Mutating a minibinder against an Acetobacter DUF1176 protein

A tyrosine sits in a loop of the target, a DUF1176 domain-containing protein from Acetobacter cerevisiae, offering both an aromatic ring and a hydroxyl near strands that carry several aliphatic side chains.

Target sequence: MGSLPENRGRIWIIPCTVRLSETTQVVIRAMPSSSVELLTFRQWDHGVWKTSPYLFNVTYDDQSGVLTSLHRDDSLGDCGTWTVWQASGADFIMQRLDAKTECDGREGPYRTLYLYPGALPS

Starting minibinder, 80 residues: MEERVKRKAIRVLEEEFGLKDVRVVRLKRIRLTTKAGEIWYMYEINFIARDRKTGRRKKGRVFILTHNGEIISFVSVNVQ

Predicted structure:
Amino acid sequence: MGSLPENRGRIWIIPCTVRLSETTQVVIRAMPSSSVELLTFRQWDHGVWKTSPYLFNVTYDDQSGVLTSLHRDDSLGDCGTWTVWQASGADFIMQRLDAKTECDGREGPYRTLYLYPGALPS
Amino acid sequence: MEERVKRKAIRVLEEEFGLKDVRVVRLKRIRLTTKAGEIWYMYEINFIARDRKTGRRKKGRVFILTHNGEIISFVSVNVQ
């Protein structure tokens, strides 16, 4: 579990499913004042932008406030989506999203589809 | 839902945390909200038990996340 920078609360990163090549997690935030929130994140999935609480293979560094999610579209991990958020106050602000949309069995470069401070689609 | 959550907690504690004679002493439901207004529930369970290997008394707390009548996962387990 981790802390948000500047005493903006604590977070719990909670595994929902655990498989050999993939762990699905959600993030819960508790404010010092007692409110409890289930965080949701803008995400990209095969050409569709959506809002979801589900993250994948999560890492979080509570010194930097950097949260990452790596969603693998198959068990080989040759396609998927890698997303990076930065804690800013009580929020996580997307910094970068890289994806490889073609599951062709090859280790190919992920392409950057979003870079802060660009606009996210609604 | 409370009874399913209790049984799940006891099973996991006995099967994965080396405990026996697990009893739930308190169960509390915590309401979680998303920015879109969706409601999820997390259950805080306080328990007592014994260490299977040593027989020593143990106590602790489990959080279990639920949504739409389904158990999603264990949030945390603390044993003392």
């Amino acid at each position: 579990m981790g802390s948000l920078p500047e005493n903006r609360g604590r977070i719990w990163i909670i595994p929902c499913t655990v498989r050999l090549s993939e762990t699905t997690q959600v993030v819960i935030r508790a404010m010092p004042s007692s409110s409890v929130e289930l965080l949701t994140f803008r995400q990209w999935d095969h050409g569709v932008w959506k809002t979801s609480p589900y993250l994948f293979n999560v890492t979080y560094d509570d010194q930097s406030g950097v949260l990452t999610s790596l969603h693998r579209d198959d068990s080989l991990g040759d396609c998927g989506t890698w997303t990076v958020w930065q804690a800013s106050g009580a929020d996580f602000i997307m910094q970068r999203l890289d994806a490889k949309t073609e599951c062709d069995g090859r280790e190919g470069p992920y392409r950057t589809l979003y870079l802060y401070p660009g606009a996210l689609p609604s | 839902m409370e009874e399913r959550v209790k049984r799940k907690a006891i099973r996991v504690l006995e099967e994965e945390f080396g405990l026996k004679d697990v009893r739930v002493v308190r169960l509390k439901r915590i309401r979680l909200t998303t920015k879109a207004g969706e409601i999820w529930y997390m259950y805080e369970i306080n328990f007592i038990a014994r260490d299977r290997k040593t027989g020593r008394r143990k106590k602790g707390r489990v959080f279990i996340l639920t949504h739409n009548g389904e158990i999603i996962s264990f949030v945390s387990v603390n044993v003392q």

All structures and binding changes here are a computational model's predictions, not experimental observations. Each round makes one mutation in the running best, initially the starting design.

Round 1. Relative to the running best, L32→F is predicted to make a poorer binder of the target. The mutation puts an aromatic ring in the binder's first strand. Neither version can be placed reliably on the target, so contacts cannot explain the difference. L32 stays.

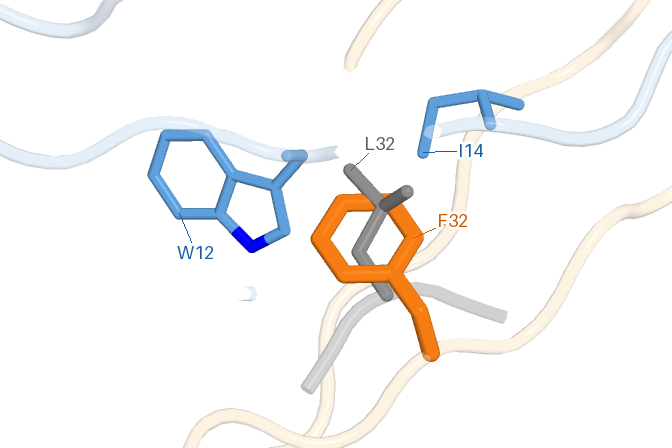
L32→F near target W12 and I14, with the old binder laid onto the new pose, the old side chain gray, the new one orange and target residues blue. Only one of the repeated predictions is pictured each time, with dashes for its possible hydrogen bonds; only those that persist from model to model count as bonds in the text.

Round 2. I72→E greatly strengthens the modelled interaction. The binder now has a credible pose, in which this loop glutamate hydrogen-bonds to target Y54. A carboxylate can accept a bond from the tyrosine hydroxyl, which isoleucine cannot, and this may help fix the orientation. The mutation is carried forward.

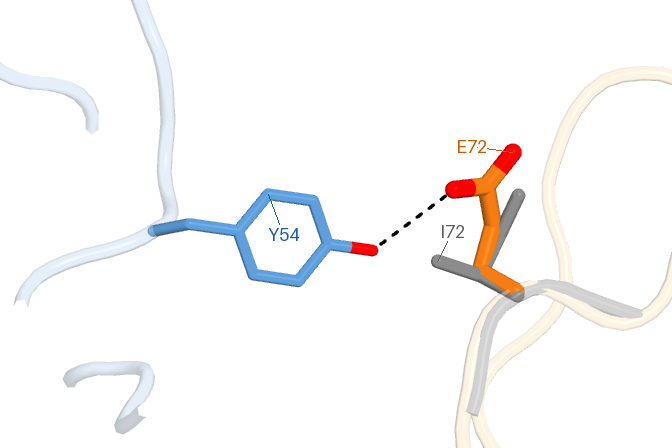
I72→E beside target Y54, with the old binder laid onto the new pose.

Round 3. With M42→Q, the binder is expected to hold the target less firmly. Methionine in the second strand rests against target I28, whereas glutamine only grazes target I14 and I28. A polar amide probably suits these hydrocarbon side chains less well. M42 stays.

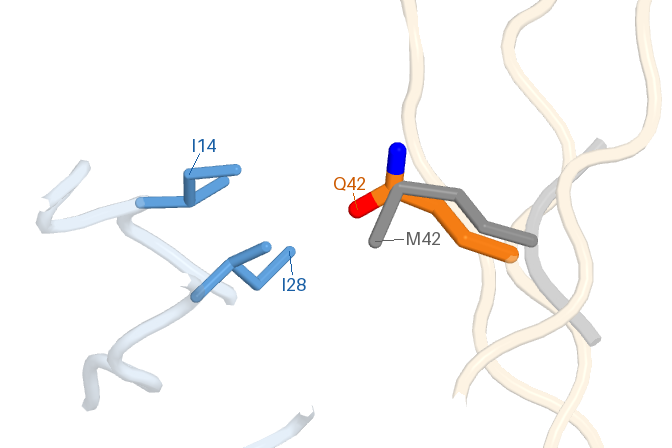
M42→Q with target I14 and I28.

Round 4. Incorporating E72→L reduces predicted affinity. The hydrogen bond to target Y54 gives way to a faint contact, suggesting that a nonpolar side chain here cannot make up for the polar link. E72 is retained.

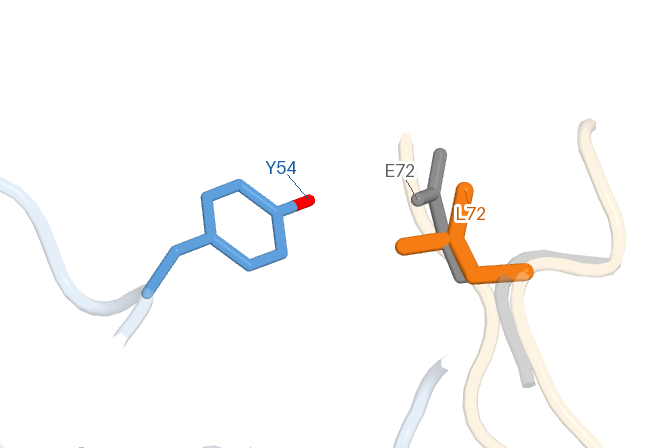
E72→L near target Y54, with the old binder superimposed on the new pose.

Round 5. L32→F, now in the design carrying E72, makes the binder stick far less tightly in the model. Leucine nestles against target V36 and L38, but with phenylalanine no reliable pose remains. The larger, rigid ring may not fit against this target strand. The mutation is dropped.

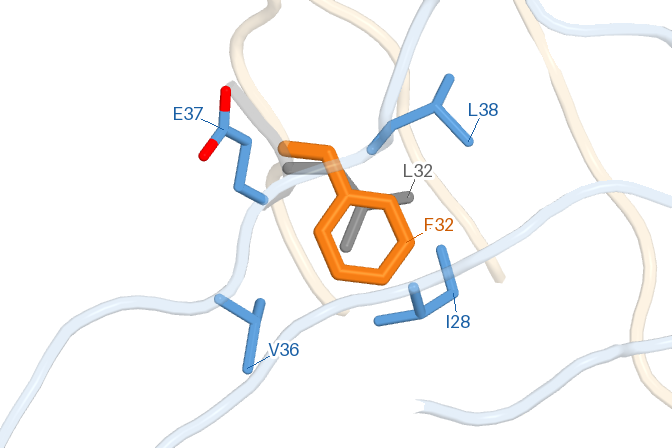
L32→F with target I28, V36, E37 and L38.

Round 6. Compared with the running best, L65→Y gives a much poorer predicted binder. Leucine in the third strand lightly brushes target V26 and Y54, while the tyrosine variant has no dependable placement. Light contact evidently need not mean spare room, as the ring and its hydroxyl may be hard to accommodate. L65 stays.

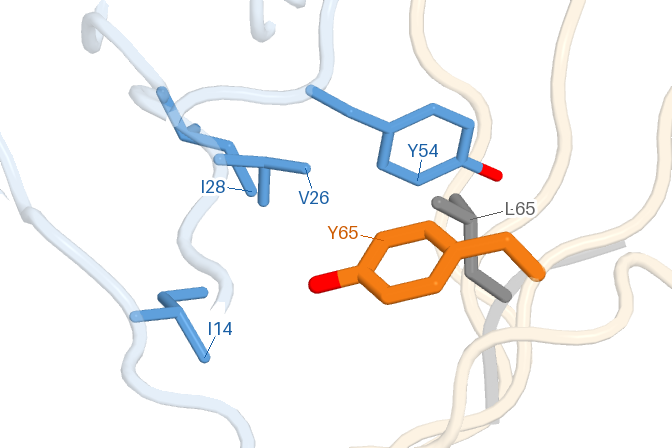
L65→Y among target I14, V26, I28 and Y54.

Round 7. V75→P leaves the computed interaction about where it was. This fourth-strand position gives up packing against target I14 for a glancing contact with target C16. Binder M42 picks up target I14, perhaps offsetting the loss. The running best keeps valine.

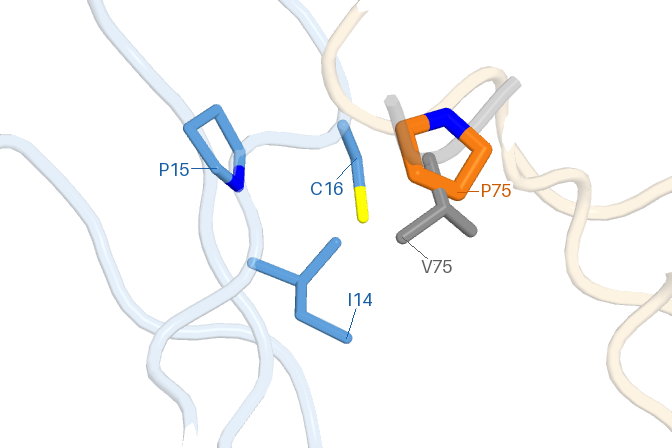
V75→P alongside target I14, P15 and C16.

Round 8. With S73→P, the binder is predicted to hold the target much more firmly. Locally little changes: both loop residues skim target C16 and Y54, and proline also brushes target S21. Farther away, V12 and E16 in the binder's first helix now pack against target V18, and E16 hydrogen-bonds to the backbone of target R19. Proline restricts backbone motion and may favor a pose that brings the helix into contact. P73 joins E72 in the running best.

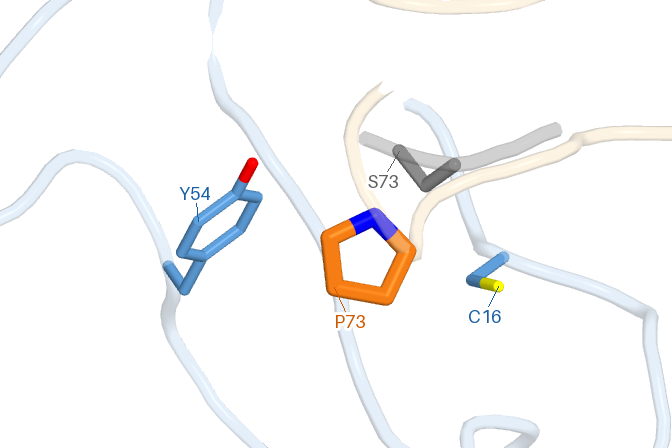
S73→P with target C16 and Y54.

Round 9. Incorporating V77→E lowers the expected affinity. Valine in the fourth strand hydrogen-bonds through its backbone to target T17, whereas glutamate finds no lasting partner. The pose shifts, bringing binder F63 against target I14 and binder F74 against target T17, but the helix loses target V18 and R19. A side-chain change can apparently upset even a backbone bond. V77 stays.

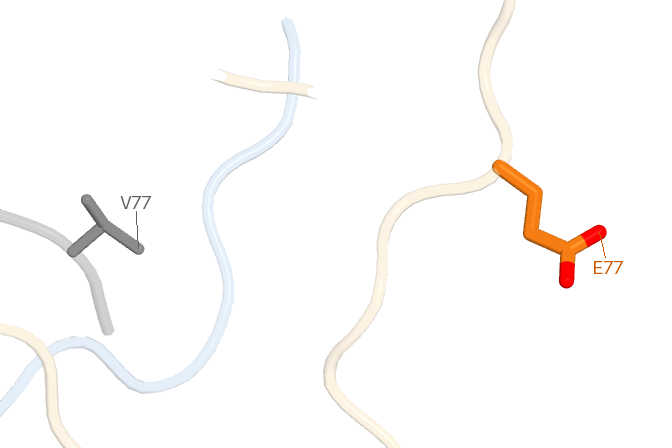
V77→E, with the old binder laid onto the new pose and no target residue close enough to draw.

Round 10. Put simply, S76→L makes the modelled binder stick less tightly. Serine in the fourth strand hydrogen-bonds to the backbone of target P15; leucine instead leans on target T24 and V26. The pose moves, and binder F74 gains target F56 while the helix contacts with target V18 and R19 disappear. The new packing seems not to repay these losses, and S76 is kept.

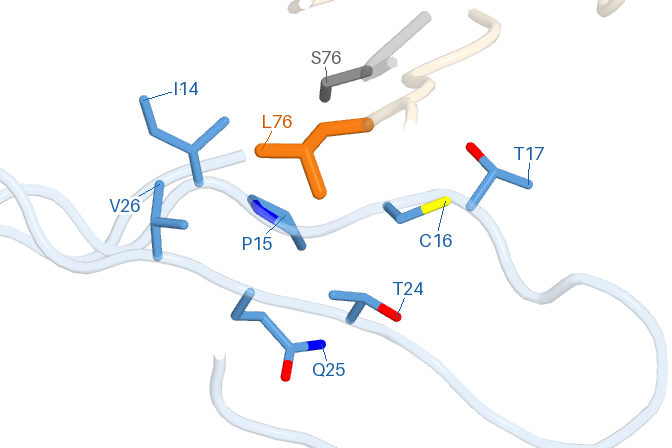
S76→L with target I14 through T17 and T24 through V26.

Round 11. Relative to the running best, S76→D makes a far poorer binder in the prediction. Aspartate lies against target I14 and P15 without the hydrogen bond, and binder V12, E16 and F17 lose their packing on target V18 and T17. Like leucine, a charged aspartate cannot donate a side-chain hydrogen bond to a backbone carbonyl, and its charge may add a penalty among nonpolar neighbors. Serine stays.

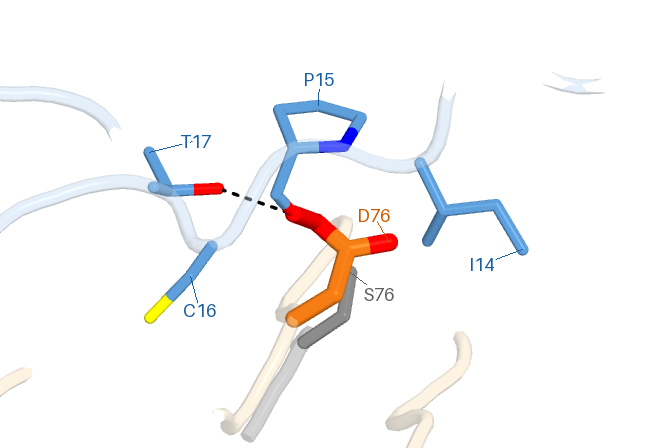
S76→D with target I14, P15, C16 and T17.

Round 12. T33→W leaves the predicted interaction essentially unchanged. Either residue in the first strand makes backbone-to-backbone hydrogen bonds with target V36 and L38, which plausibly explains why such different side chains are tolerated. Binder E72 adds packing against target Y54 to no clear benefit. T33 remains.

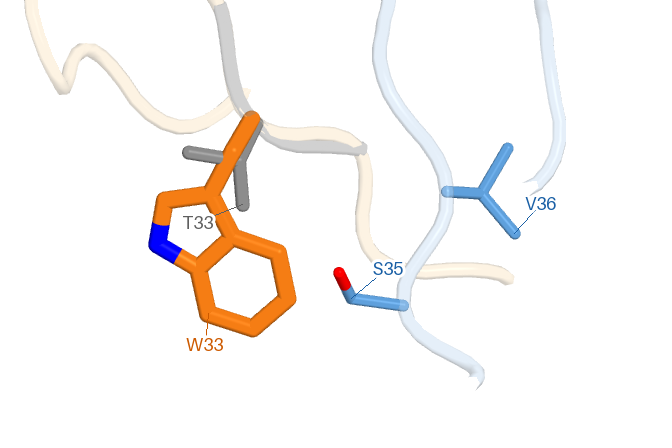
T33→W beside target S35 and V36.

Round 13. With F74→Q, the modelled binder holds the target less firmly. From the fourth strand, phenylalanine spans target I14, P15, C16, T24, Q25, V26 and Y54. Glutamine keeps only C16 and Y54, adding a hydrogen bond to the latter. Binder M42 and F63 gain target I14 and binder S76 gains target C16, but the helix lets go of target V18 and R19. The new contacts appear a poor exchange for the ring's broad coverage. F74 stays.

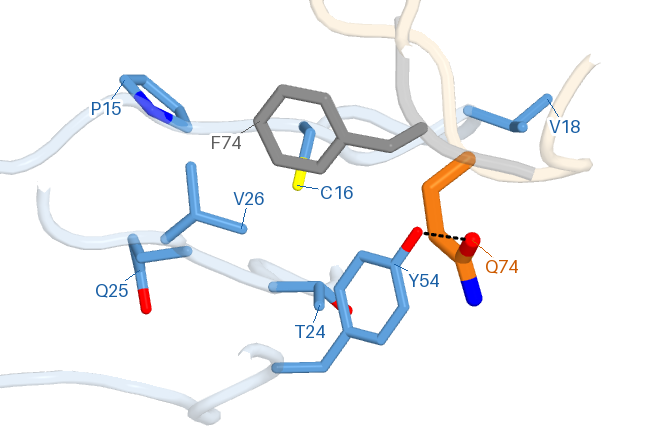
F74→Q among target P15, C16, V18, T24 through V26 and Y54.

Round 14. Incorporating F74→L reduces computed affinity. Leucine reaches only target C16, T24 and Y54. Binder M42 and E72 gain packing on target I28 and Y54 respectively, yet the helix again loses target V18 and R19. Taken with the glutamine result, this suggests that size and shape matter beyond hydrophobicity. Phenylalanine is retained.

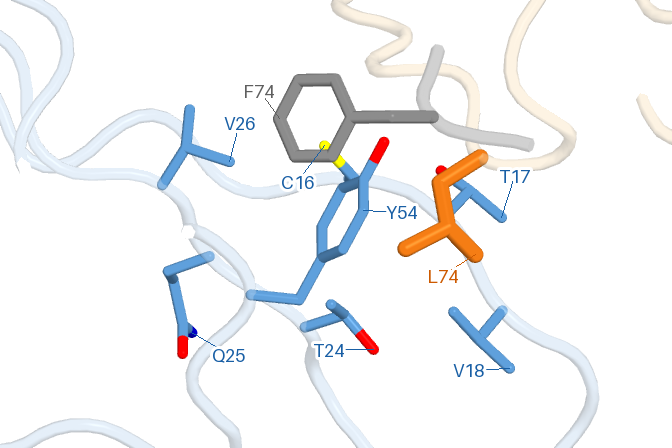
F74→L among target C16 through V18, T24 through V26 and Y54.

Round 15. L65→I is predicted to make the binder stick about as before. Leucine, by now packed against target Y54, gives way to an isoleucine against target V26. Binder W40 and E72 take up packing on target Y54 and binder M42 on target I14, while binder V12 loses target V18 and binder E16 its bond to target R19. These trades seem to cancel, and L65 stays.

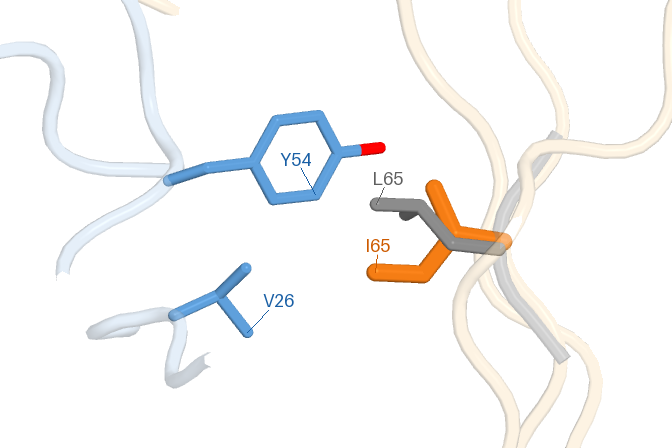
L65→I with target V26 and Y54.

Round 16. Against the running best, E72→D yields a much poorer predicted binder. Aspartate still hydrogen-bonds to target Y54 and also packs against it, and binder M42 gains target I14. However, the helix contacts with target V18 and R19 are gone. Reaching the tyrosine with a side chain one carbon shorter may compromise the fit elsewhere. E72 stays.

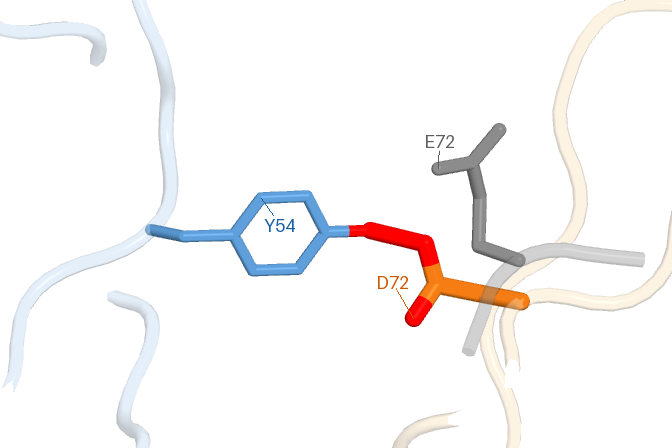
E72→D beside target Y54.

Round 17. V77→S weakens the modelled interaction. The backbone bond to target T17 vanishes, and serine makes no persistent contact. Binder M42 and F63 gain target I14 and binder L65 gains target V26, but binder E16, F17 and F74 lose their links to target R19, T17 and I14 respectively. Valine favors a strand conformation more than serine or glutamate does, which could explain both results here. V77 is kept.

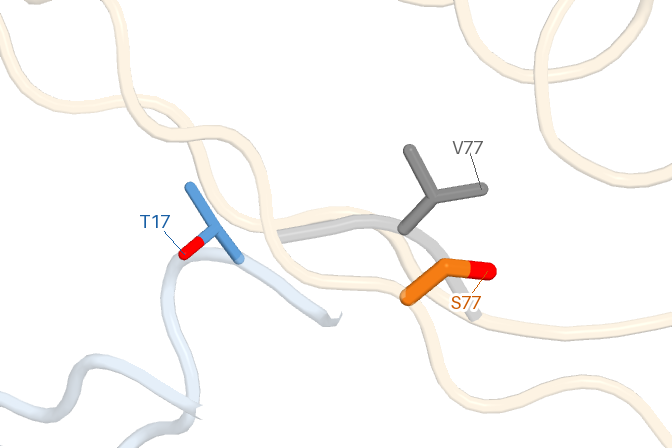
V77→S with target T17.

Round 18. With R31→E, the binder is expected to hold the target about as firmly. Both residues in the first strand only graze target V36, so the charge reversal probably lies too far toward the margin to matter. R31 remains.

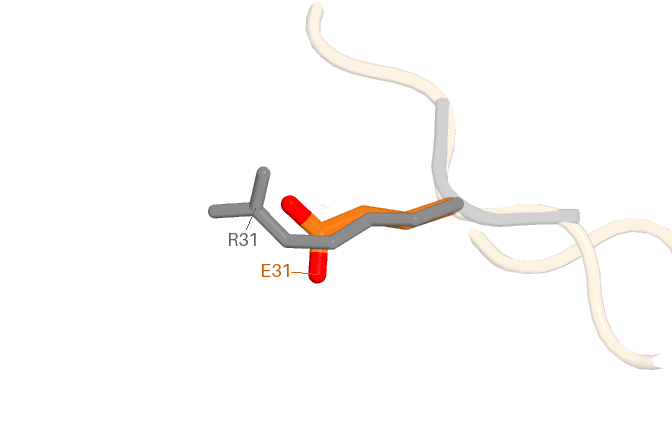
R31→E, with no target residue near enough to draw.

Round 19. Incorporating E72→Y sharply reduces predicted affinity. In place of a complex with glutamate bonded to target Y54, there is no trustworthy pose to inspect. A bulky, neutral ring may be unable to reproduce the carboxylate's geometry. The mutation is dropped.

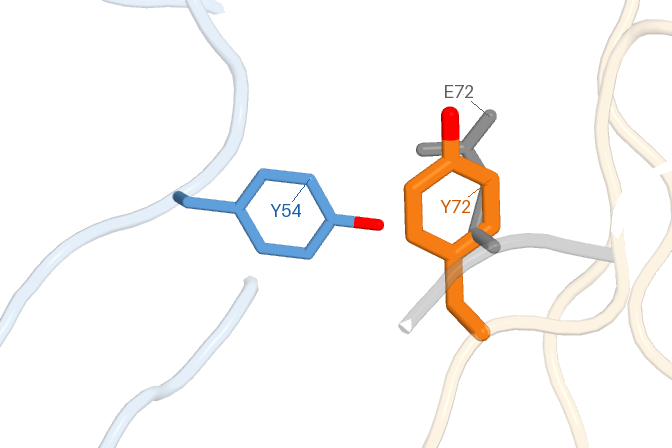
E72→Y near target Y54.

The overall best design carries I72→E + S73→P. It is predicted to bind far better than the start, with a confidently modelled interface.

Final sequence: MEERVKRKAIRVLEEEFGLKDVRVVRLKRIRLTTKAGEIWYMYEINFIARDRKTGRRKKGRVFILTHNGEIEPFVSVNVQ

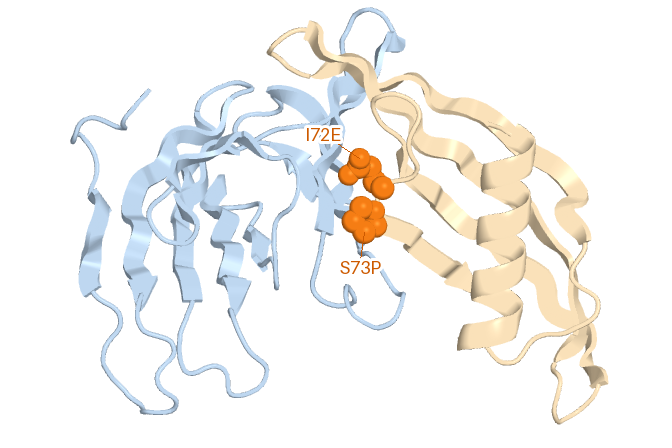
The whole final complex, with the target pale blue, the binder pale orange and the side chains of I72→E + S73→P as orange spheres.

For this target, the predictions favor a binder with glutamate at 72, bonded to target Y54, followed by proline at 73. In the fourth strand they favor phenylalanine at 74 to cover the patch around target C16, V26 and Y54, a small hydrogen-bond donor at 76 for the backbone of target P15, and a strand-forming valine at 77. The backbones of binder V75 and V77 bond to target T17, against which binder F17 also packs. Binder V12 and E16 extend the interface to target V18 and R19, contacts that many of the poorer variants lose.

Along the binder's first strand, the models favor leucine at 32 and backbone pairing at 33 with target V36 and L38. Nearby, binder T34 meets target L38 and T40, binder W40 meets target L38 and P53, and binder K35 forms a salt bridge with target D91, though no mutation tests these. Nonpolar methionine is preferred to glutamine at 42, and leucine or isoleucine suits 65. Positions 31 and 33 tolerate the changes tried, as does 75 before P73 is introduced.

The predictions argue against larger aromatic rings at binder positions 32 and 65, shortening or removing the acid at 72, shrinking 74, leucine or aspartate at 76, and polar replacements at 77. They also favor judging each mutation across the whole interface, since a new contact at the mutated position often comes with losses elsewhere.